Side-chain changes in a minibinder against a DUF1617 family protein

The starting design is a 66-residue minibinder that lays two helices against its target, a DUF1617 family protein from Lactobacillales. All structures and binding outcomes here are computer predictions, not measurements.

Target sequence: MTQITIETKQKMIYFYQLISAVKARGRQSRAITKFGKLLTEKLGELQEDEKELIARFFEVTEDGNAKKDDEGNLVLLDDAILEDYDAEWDDLHAESVVIDLTEYHPYLTHLISGLLDWNQELSGADAVIYDELLDQLEEIGTEDAE

Starting design: MSKQDLKNRFQDALAEYRQAFSQFWEVIRNNDDDDDDDNEKARSLQIKMTRAEYEMKELRRELKKA

The two are predicted to dock like this:
Amino acid sequence: MTQITIETKQKMIYFYQLISAVKARGRQSRAITKFGKLLTEKLGELQEDEKELIARFFEVTEDGNAKKDDEGNLVLLDDAILEDYDAEWDDLHAESVVIDLTEYHPYLTHLISGLLDWNQELSGADAVIYDELLDQLEEIGTEDAE
Amino acid sequence: MSKQDLKNRFQDALAEYRQAFSQFWEVIRNNDDDDDDDNEKARSLQIKMTRAEYEMKELRRELKKA
């Protein structure tokens, strides 16, 4: 299966941040941009998941965000319990994200080379995200070379 | 700090997080050309998201103690 797994939905924003920071040209730049679009699609899904969860516990506006009353407080629905909301929020963000790379496969080599050629010192947290991404991408590339 | 005060602050942080995320996503979904102004705006919103998310986690930890 040609895919990568982001361990938790909470990590998606950091993978996007990493990809958006990469400097590349030509085919590498195109591969990075297209990968960023895959991440953007998953972030859009998270947006909808959060709106759906919020709507089960709070009164919402037309755009799906929690309403504020005249004092600036969010309005819990009848029988809604904030602690239950918080637990479900944690469960949502702990879910894994699978990114299918089947259609992306022609760009895979260029993405890997773009990440390897990127001459940027990374801090500890960014370095962990970089290593997690690159390890999974290279494992797919090795399987394809068989 | 009272339990009600912690709940109010948690709700404020949640609202801030959601507003920043909604704005962030609108920016990145339309950023096909890697525009510098859009990239700077997205980064600013991501920072706001991260700060609000951190505050939510800290307030949740405090709520569990109460």

The binder's first helix supplies most of the contact. Its Leu14 lies against target Phe58, Leu74, Tyr85 and Trp89, its Arg18 pairs with target Glu50, and its Phe21, Phe24, Trp25 and Ile28 cover neighboring helical surface. The second helix reaches from target Ile13 and Gln17 to the acidic Asp86 and Asp90. Each variant is built on the incumbent, the best design so far, and compared with it.

Summary for S22P, W25N and K57F: a large predicted setback. No reliable pose emerges. In the first helix, binder Trp25 had covered target Leu43, Gly44 and Gln47 and hydrogen-bonded to the Thr40 backbone, while Ser22, like second-helix Lys57, only grazed the target. Losing the ring and putting proline inside a helix are both plausible causes.

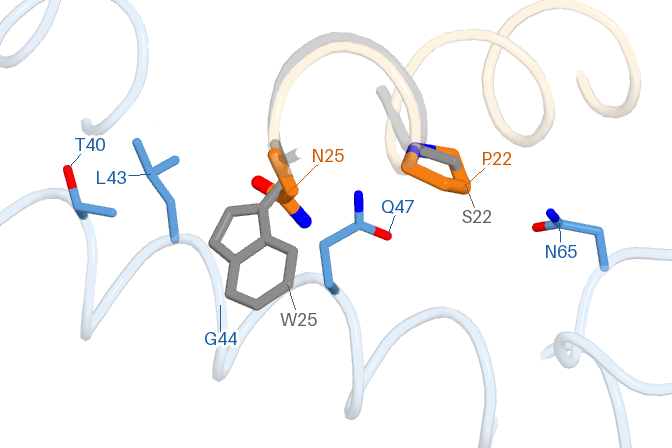
W25N and S22P overlaid on the incumbent's pose near target Thr40, Leu43 and Gln47, with old side chains gray, new ones orange and target residues blue. Dashes in these pictures mark polar contacts in a single prediction; some don't hold up in repeat predictions, and the text doesn't count them.

The binder is altered by K7R, I28V and R29Y, and its predicted grip loosens greatly. All three lie in the first helix. Binder Arg7 gives up lysine's contact with target Leu82, and the shorter Val28 keeps target Tyr16 but loses Thr40. Binder Tyr29 now rests on that threonine, apparently without making up the loss.

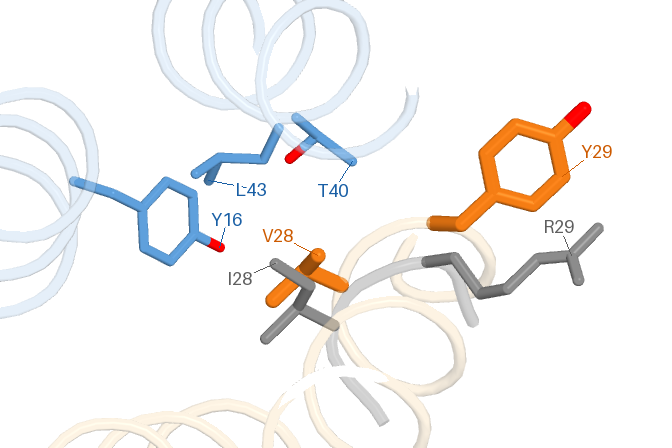
I28V and R29Y beside target Tyr16, Thr40 and Leu43.

With E53S in place, the target is predicted to be engaged about as well as by the incumbent, which stays. Binder Glu53, in the second helix, had hydrogen-bonded to target Gln10, whereas serine makes no lasting contact. That bond appears dispensable.

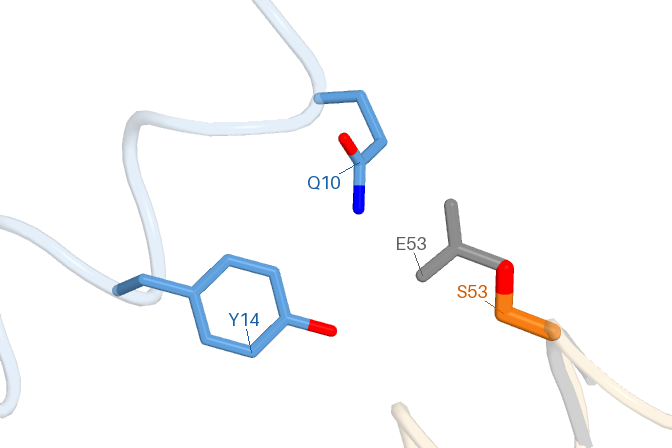
E53S near target Gln10 and Tyr14.

Relative to the incumbent, A15G, E53R and R60Y weaken the modelled association. Binder Tyr60 lies against target Glu83 and Asp86 but lacks arginine's salt bridges to Asp86 and Asp90. Binder Arg53 trades a hydrogen bond for packing on target Gln10, Trp89 and His93. Gly15 loses alanine's faint contacts and may destabilize the binder's first helix.

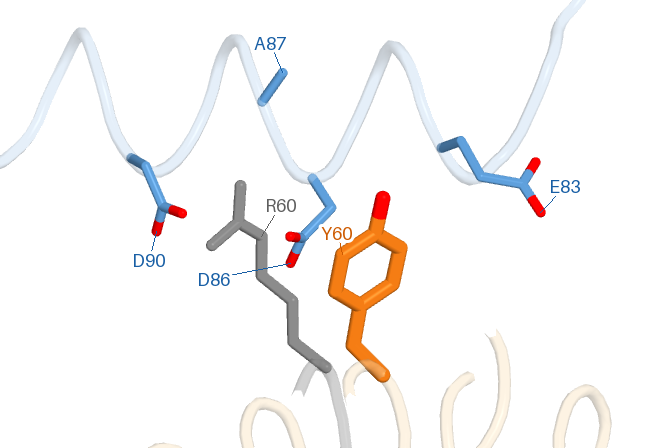
R60Y among target Glu83, Asp86 and Asp90.

The variant with Q11F, D33G and E53A is expected to bind better, and becomes the incumbent. In the first helix, binder Gln11 had packed only against target Leu74, while phenylalanine also reaches Phe58 and Asn73. A ring on this largely hydrophobic patch is a plausible source of the gain, though it is not tested alone. Neither Gly33, in the binder's loop, nor its Ala53 holds a steady contact.

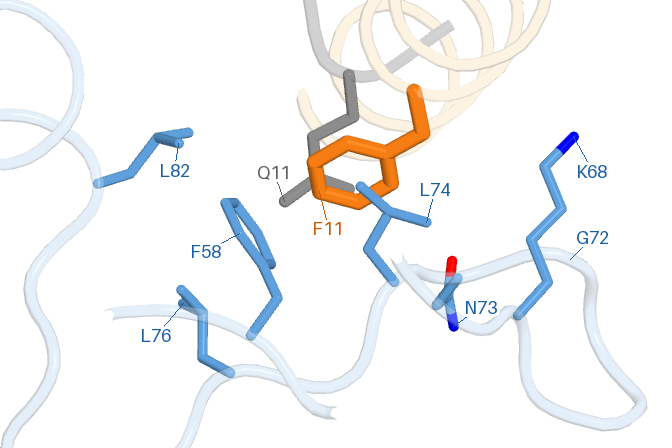
Q11F beside target Phe58, Asn73 and Leu74.

Predicted effect on affinity of F11V, R18K and R43Q: strongly detrimental. The model cannot place this variant reliably. Valine removes the binder's new ring, and lysine replaces an arginine that bonded to target Gln47, Asn65 and Glu50. Second-helix Arg43 had only brushed target Gln17, so the other two changes are likelier causes.

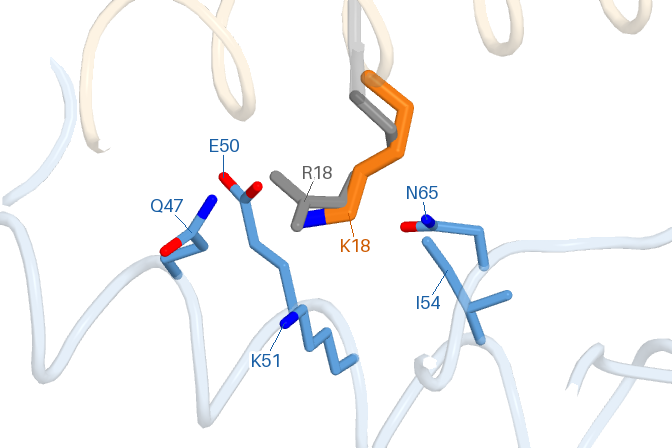
R18K near target Gln47, Glu50 and Asn65.

Summary for F24L, I28W and R60N: a large setback in predicted binding. The pose shifts. Binder Leu24 keeps target Tyr16 but loses Ile13, and Trp28 leaves target Tyr16 and Thr40 for Gly36 and Lys37, suggesting that it is too bulky for isoleucine's place. Binder Asn60 loses the salt bridges, and its Tyr17 parts from target Glu50.

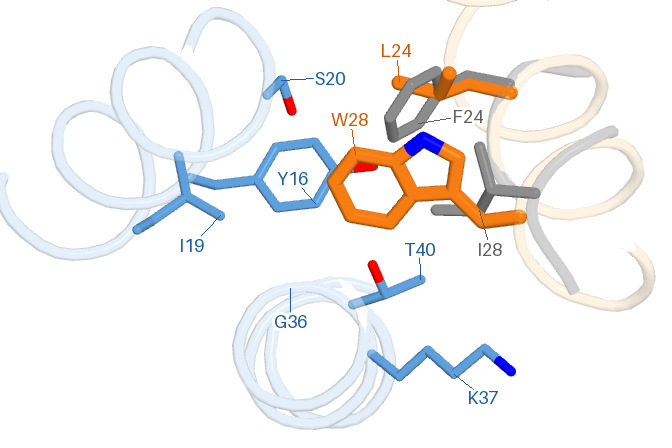
I28W and F24L near target Tyr16, Gly36, Lys37 and Thr40, with the old binder overlaid on the new pose.

Q4M, L14F and S22K alter the first helix, and the computed grip loosens. Binder Phe14 keeps target Leu74 and Trp89 but exchanges Tyr85 for Ile54, so a ring may fit less well than leucine. Binder Lys22 loses serine's backbone hydrogen bond with target Gln47, and position 4 makes no steady contact either way.

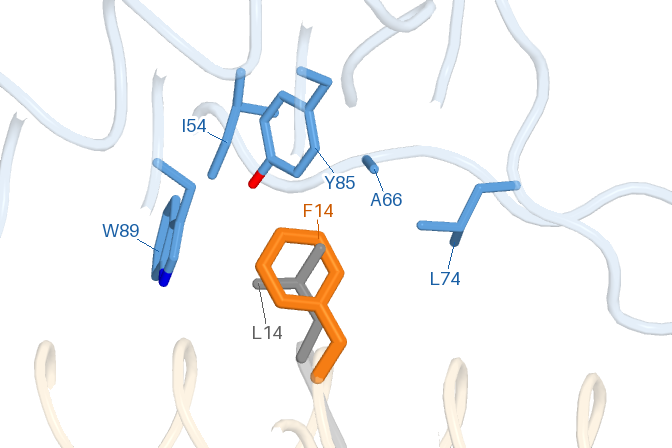
L14F among target Ile54, Leu74, Tyr85 and Trp89.

With F10Y in place, predicted engagement is better than the incumbent's, and the change is kept. Binder Phe10, in the first helix, had packed against target Tyr85, while tyrosine only skims Tyr85 and Asp86. A hydroxyl could suit this partly polar spot, but the contacts do not explain the gain.

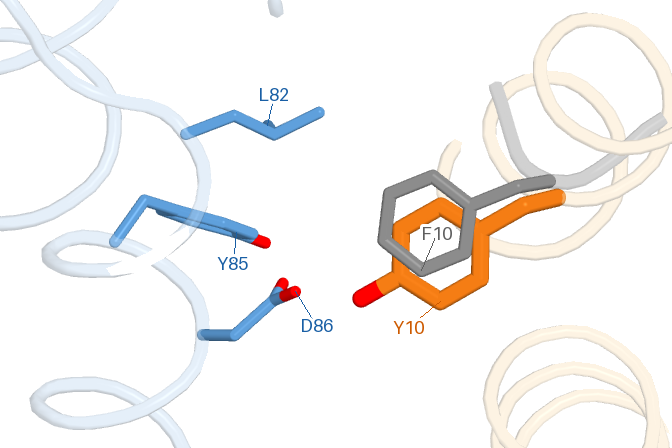
F10Y beside target Leu82, Tyr85 and Asp86.

Relative to the incumbent, K7W, N31D and M49I leave the modelled association about the same, and are not kept. Binder Trp7 rests on target Leu82 as lysine did, so the extra bulk finds no new partner. In the binder's loop, Asp31 grazes target Lys37 while Asp32 loses its salt bridge to it. Second-helix Ile49 touches target Ile13 more lightly than methionine did.

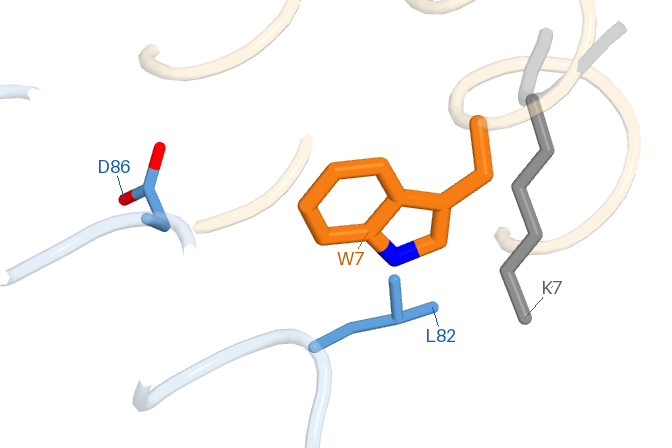
K7W near target Leu82 and Asp86.

The Y10F, R18V and S22T variant is expected to be far less able to bind. Binder Val18 retains target Ile54 but cannot reproduce arginine's bonds to Gln47, Glu50 and Asn65, and its branched shape is less suited to a helix. Binder Thr22 stays marginal. Phe10, now against target Leu82, reverses a favorable change and probably shares the cost.

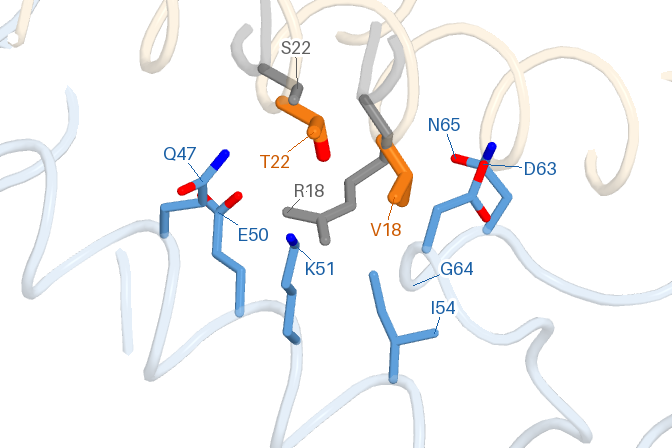
R18V and S22T near target Gln47, Glu50, Ile54 and Asn65.

Computed effect on affinity of L14M, F21E and I28V: strongly detrimental. No dependable pose is found. Binder Phe21 had lain across target Leu43, Leu46, Gln47 and Glu50, where glutamate would put a charge against leucines and beside another acid. Binder Leu14's contact with target Trp89 and Ile28's with Tyr16 and Thr40 are also at stake.

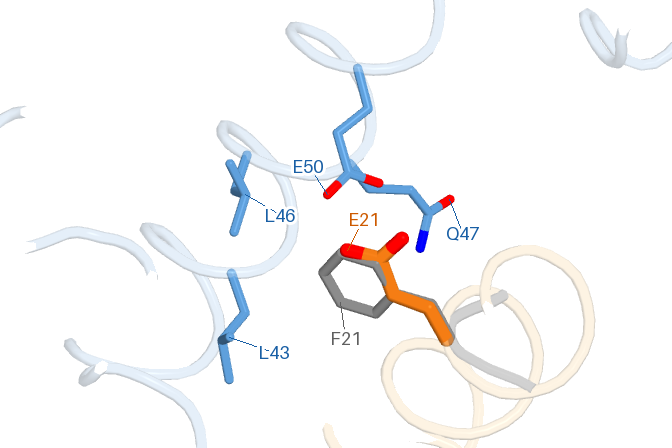
F21E overlaid on the incumbent's pose, with target Leu43, Leu46, Gln47 and Glu50.

Summary for F11L, F21L and Q46L: a large predicted setback. Binder Leu21 no longer reaches target Leu43 and Leu46, which suggests that this position needs reach as well as hydrophobicity. Binder Leu11 keeps target Phe58 and Leu82 but loses Leu74. In the second helix, the binder's Leu46 drops glutamine's hydrogen bond to target Gln17 and moves from Ile13 toward Tyr16.

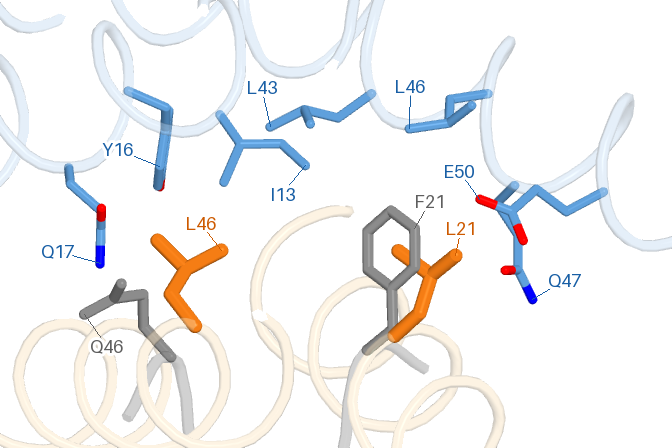
F21L and Q46L near target Ile13, Gln17, Leu43 and Leu46.

The binder is altered by F11Q, D12N and M49R, and its predicted hold weakens sharply. The model settles on no convincing pose. The binder gives up the ring against target Phe58, Leu74 and Leu82, along with Asp12's salt bridge to target Lys68. Its Arg49 also brings a charge to where methionine met the hydrophobic target Ile13.

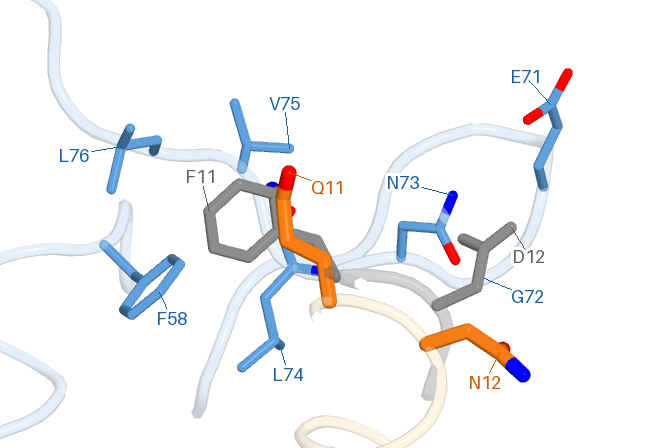
F11Q and D12N near target Phe58, Asn73, Leu74 and Leu76.

With R18Q, Q46H and R60M in place, the target is engaged better in the prediction, and this variant becomes the incumbent. Binder Gln18 forgoes the salt bridge to target Glu50, packs on Ile54 and Asn65, and hydrogen-bonds to the Ala66 backbone. Binder His46 keeps target Ile13 and exchanges Gln17 for Tyr14. Binder Met60 replaces salt bridges with packing along target Leu82, Glu83 and Asp86, and its Tyr10 gains a hydrogen bond to that aspartate. Neither arginine appears essential, though no single change can take the credit.

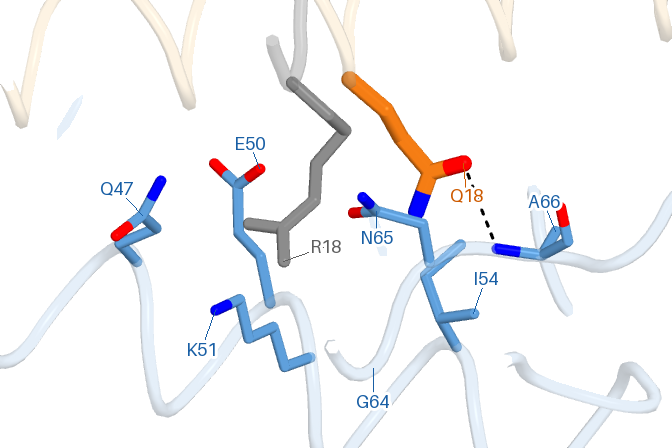
R18Q among target Glu50, Ile54, Asn65 and Ala66.

Relative to the incumbent, A15G, A42K and K57I greatly weaken the predicted association. Binder Lys57 had formed salt bridges with target Asp86 and Asp90 and lain against Trp89, while isoleucine merely brushes Gln10. That may leave the acidic patch without a countercharge. Second-helix Lys42 trades alanine's backbone bond with target Gln17 for contacts with Tyr16 and Ser20, and Gly15 may again unsettle the binder's first helix.

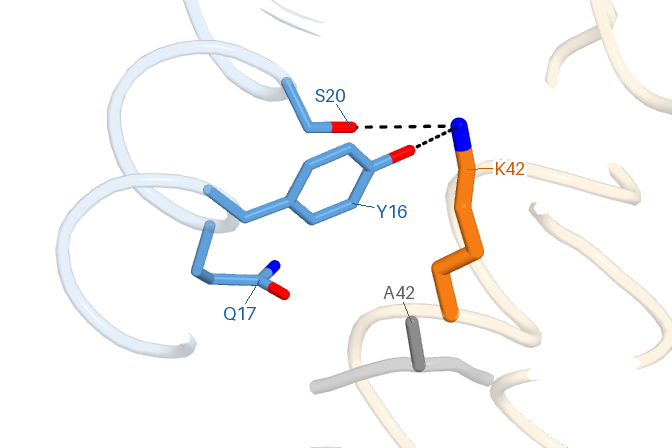
A42K beside target Tyr16, Gln17 and Ser20.

The Q18Y, S22Y and W25L variant is expected to bind about as well as the incumbent, which stays. Binder Leu25 loses target Thr40 but still covers Leu43, Gly44 and Gln47, so a smaller hydrophobic residue seems adequate. Binder Tyr18 and Tyr22 only skim the target, and losing glutamine's bond to target Ala66 brings no evident net cost.

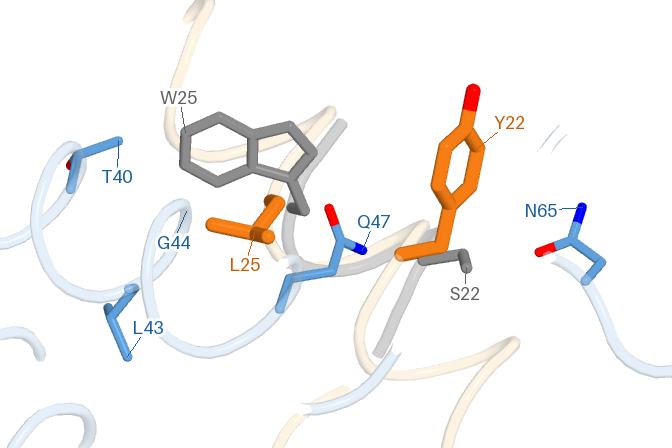
W25L and S22Y near target Thr40, Leu43, Gly44 and Gln47.

Effect on affinity of F11N, L14V and A42Q: little or none expected, and the incumbent stands. Binder Asn11 retains only target Leu74 and Leu82, and Val14 only Leu74 and Tyr85. Binder Gln42 keeps the backbone bond with target Gln17, and adds packing on Tyr16 and a hydrogen bond to Ser20. These gains may offset the thinner packing, but the ring at binder position 11 is evidently not indispensable in the model.

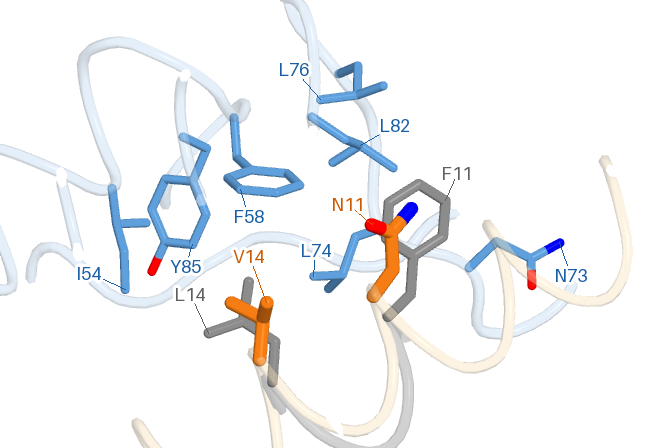
F11N and L14V among target Ile54, Phe58, Leu74, Leu82 and Tyr85.

Summary for Y17S, F24I and M60I: a predicted setback. Binder Tyr17, in the first helix, had hydrogen-bonded to target Glu50 and His93 and packed against Trp89, and serine keeps none of this. Binder Ile24 hardly reaches target Ile13, and Ile60 loses target Leu82. Each replacement is shorter, so lost reach is a plausible common cause.

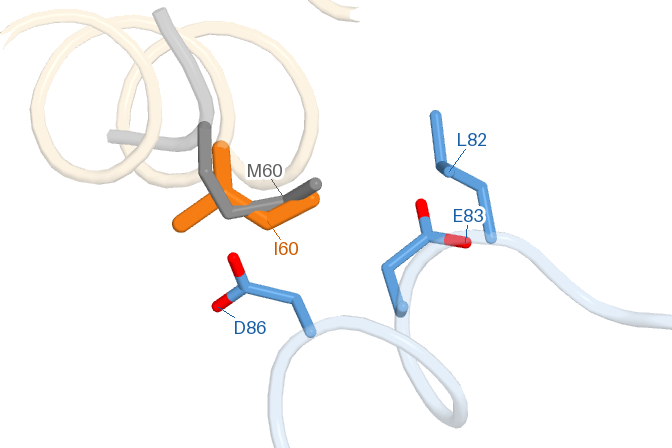
M60I beside target Leu82, Glu83 and Asp86.

The best design overall carries F10Y, Q11F, R18Q, D33G, Q46H, E53A and R60M. It is predicted to bind far better than the start, with a confidently modelled interface.

Final design: MSKQDLKNRYFDALAEYQQAFSQFWEVIRNNDGDDDDDNEKARSLHIKMTRAAYEMKELMRELKKA

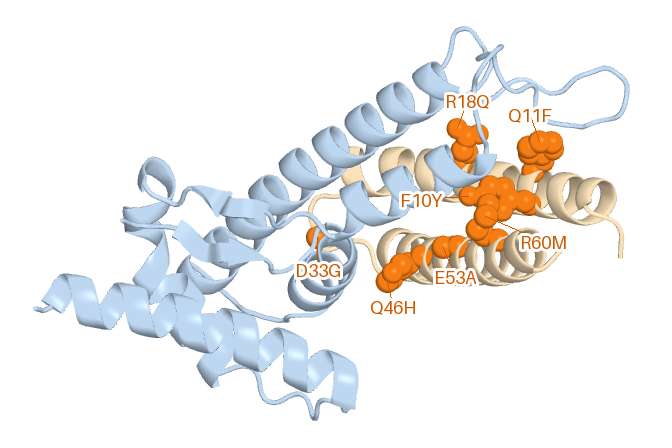
The final complex, with the target pale blue, the binder pale orange and side chains that differ from the start as orange spheres.

For this target, the predictions favor a largely hydrophobic first helix with a few polar contacts. Binder Phe21 lies against target Leu46, Gln47 and Glu50, Phe24 against Ile13, and Ile28 against Tyr16, Thr40 and Leu43. Every variant replacing one of these fares worse, though always with other changes alongside. Binder Phe11 and Leu14 cover the patch around target Phe58 and Leu74, where asparagine and valine pass in one combination, and position 25 accepts tryptophan or leucine. Tyrosine is favored at binder position 17, facing target Glu50 and Trp89, and at position 10, the only gain traced to a single change. Glutamine suits binder position 18 without needing a salt bridge.

In the binder's second helix, the predictions favor Lys57 opposite target Asp86 and Asp90, a flexible Met60 beside it, and His46 and Met49 against target Ile13, while a small residue suffices at 53. They argue against glycine at 15 or proline at 22, a charge at 21 or 49, smaller side chains at 17, 21, 24 and 28, a bulky ring at 28, and a hydrophobic replacement for Lys57.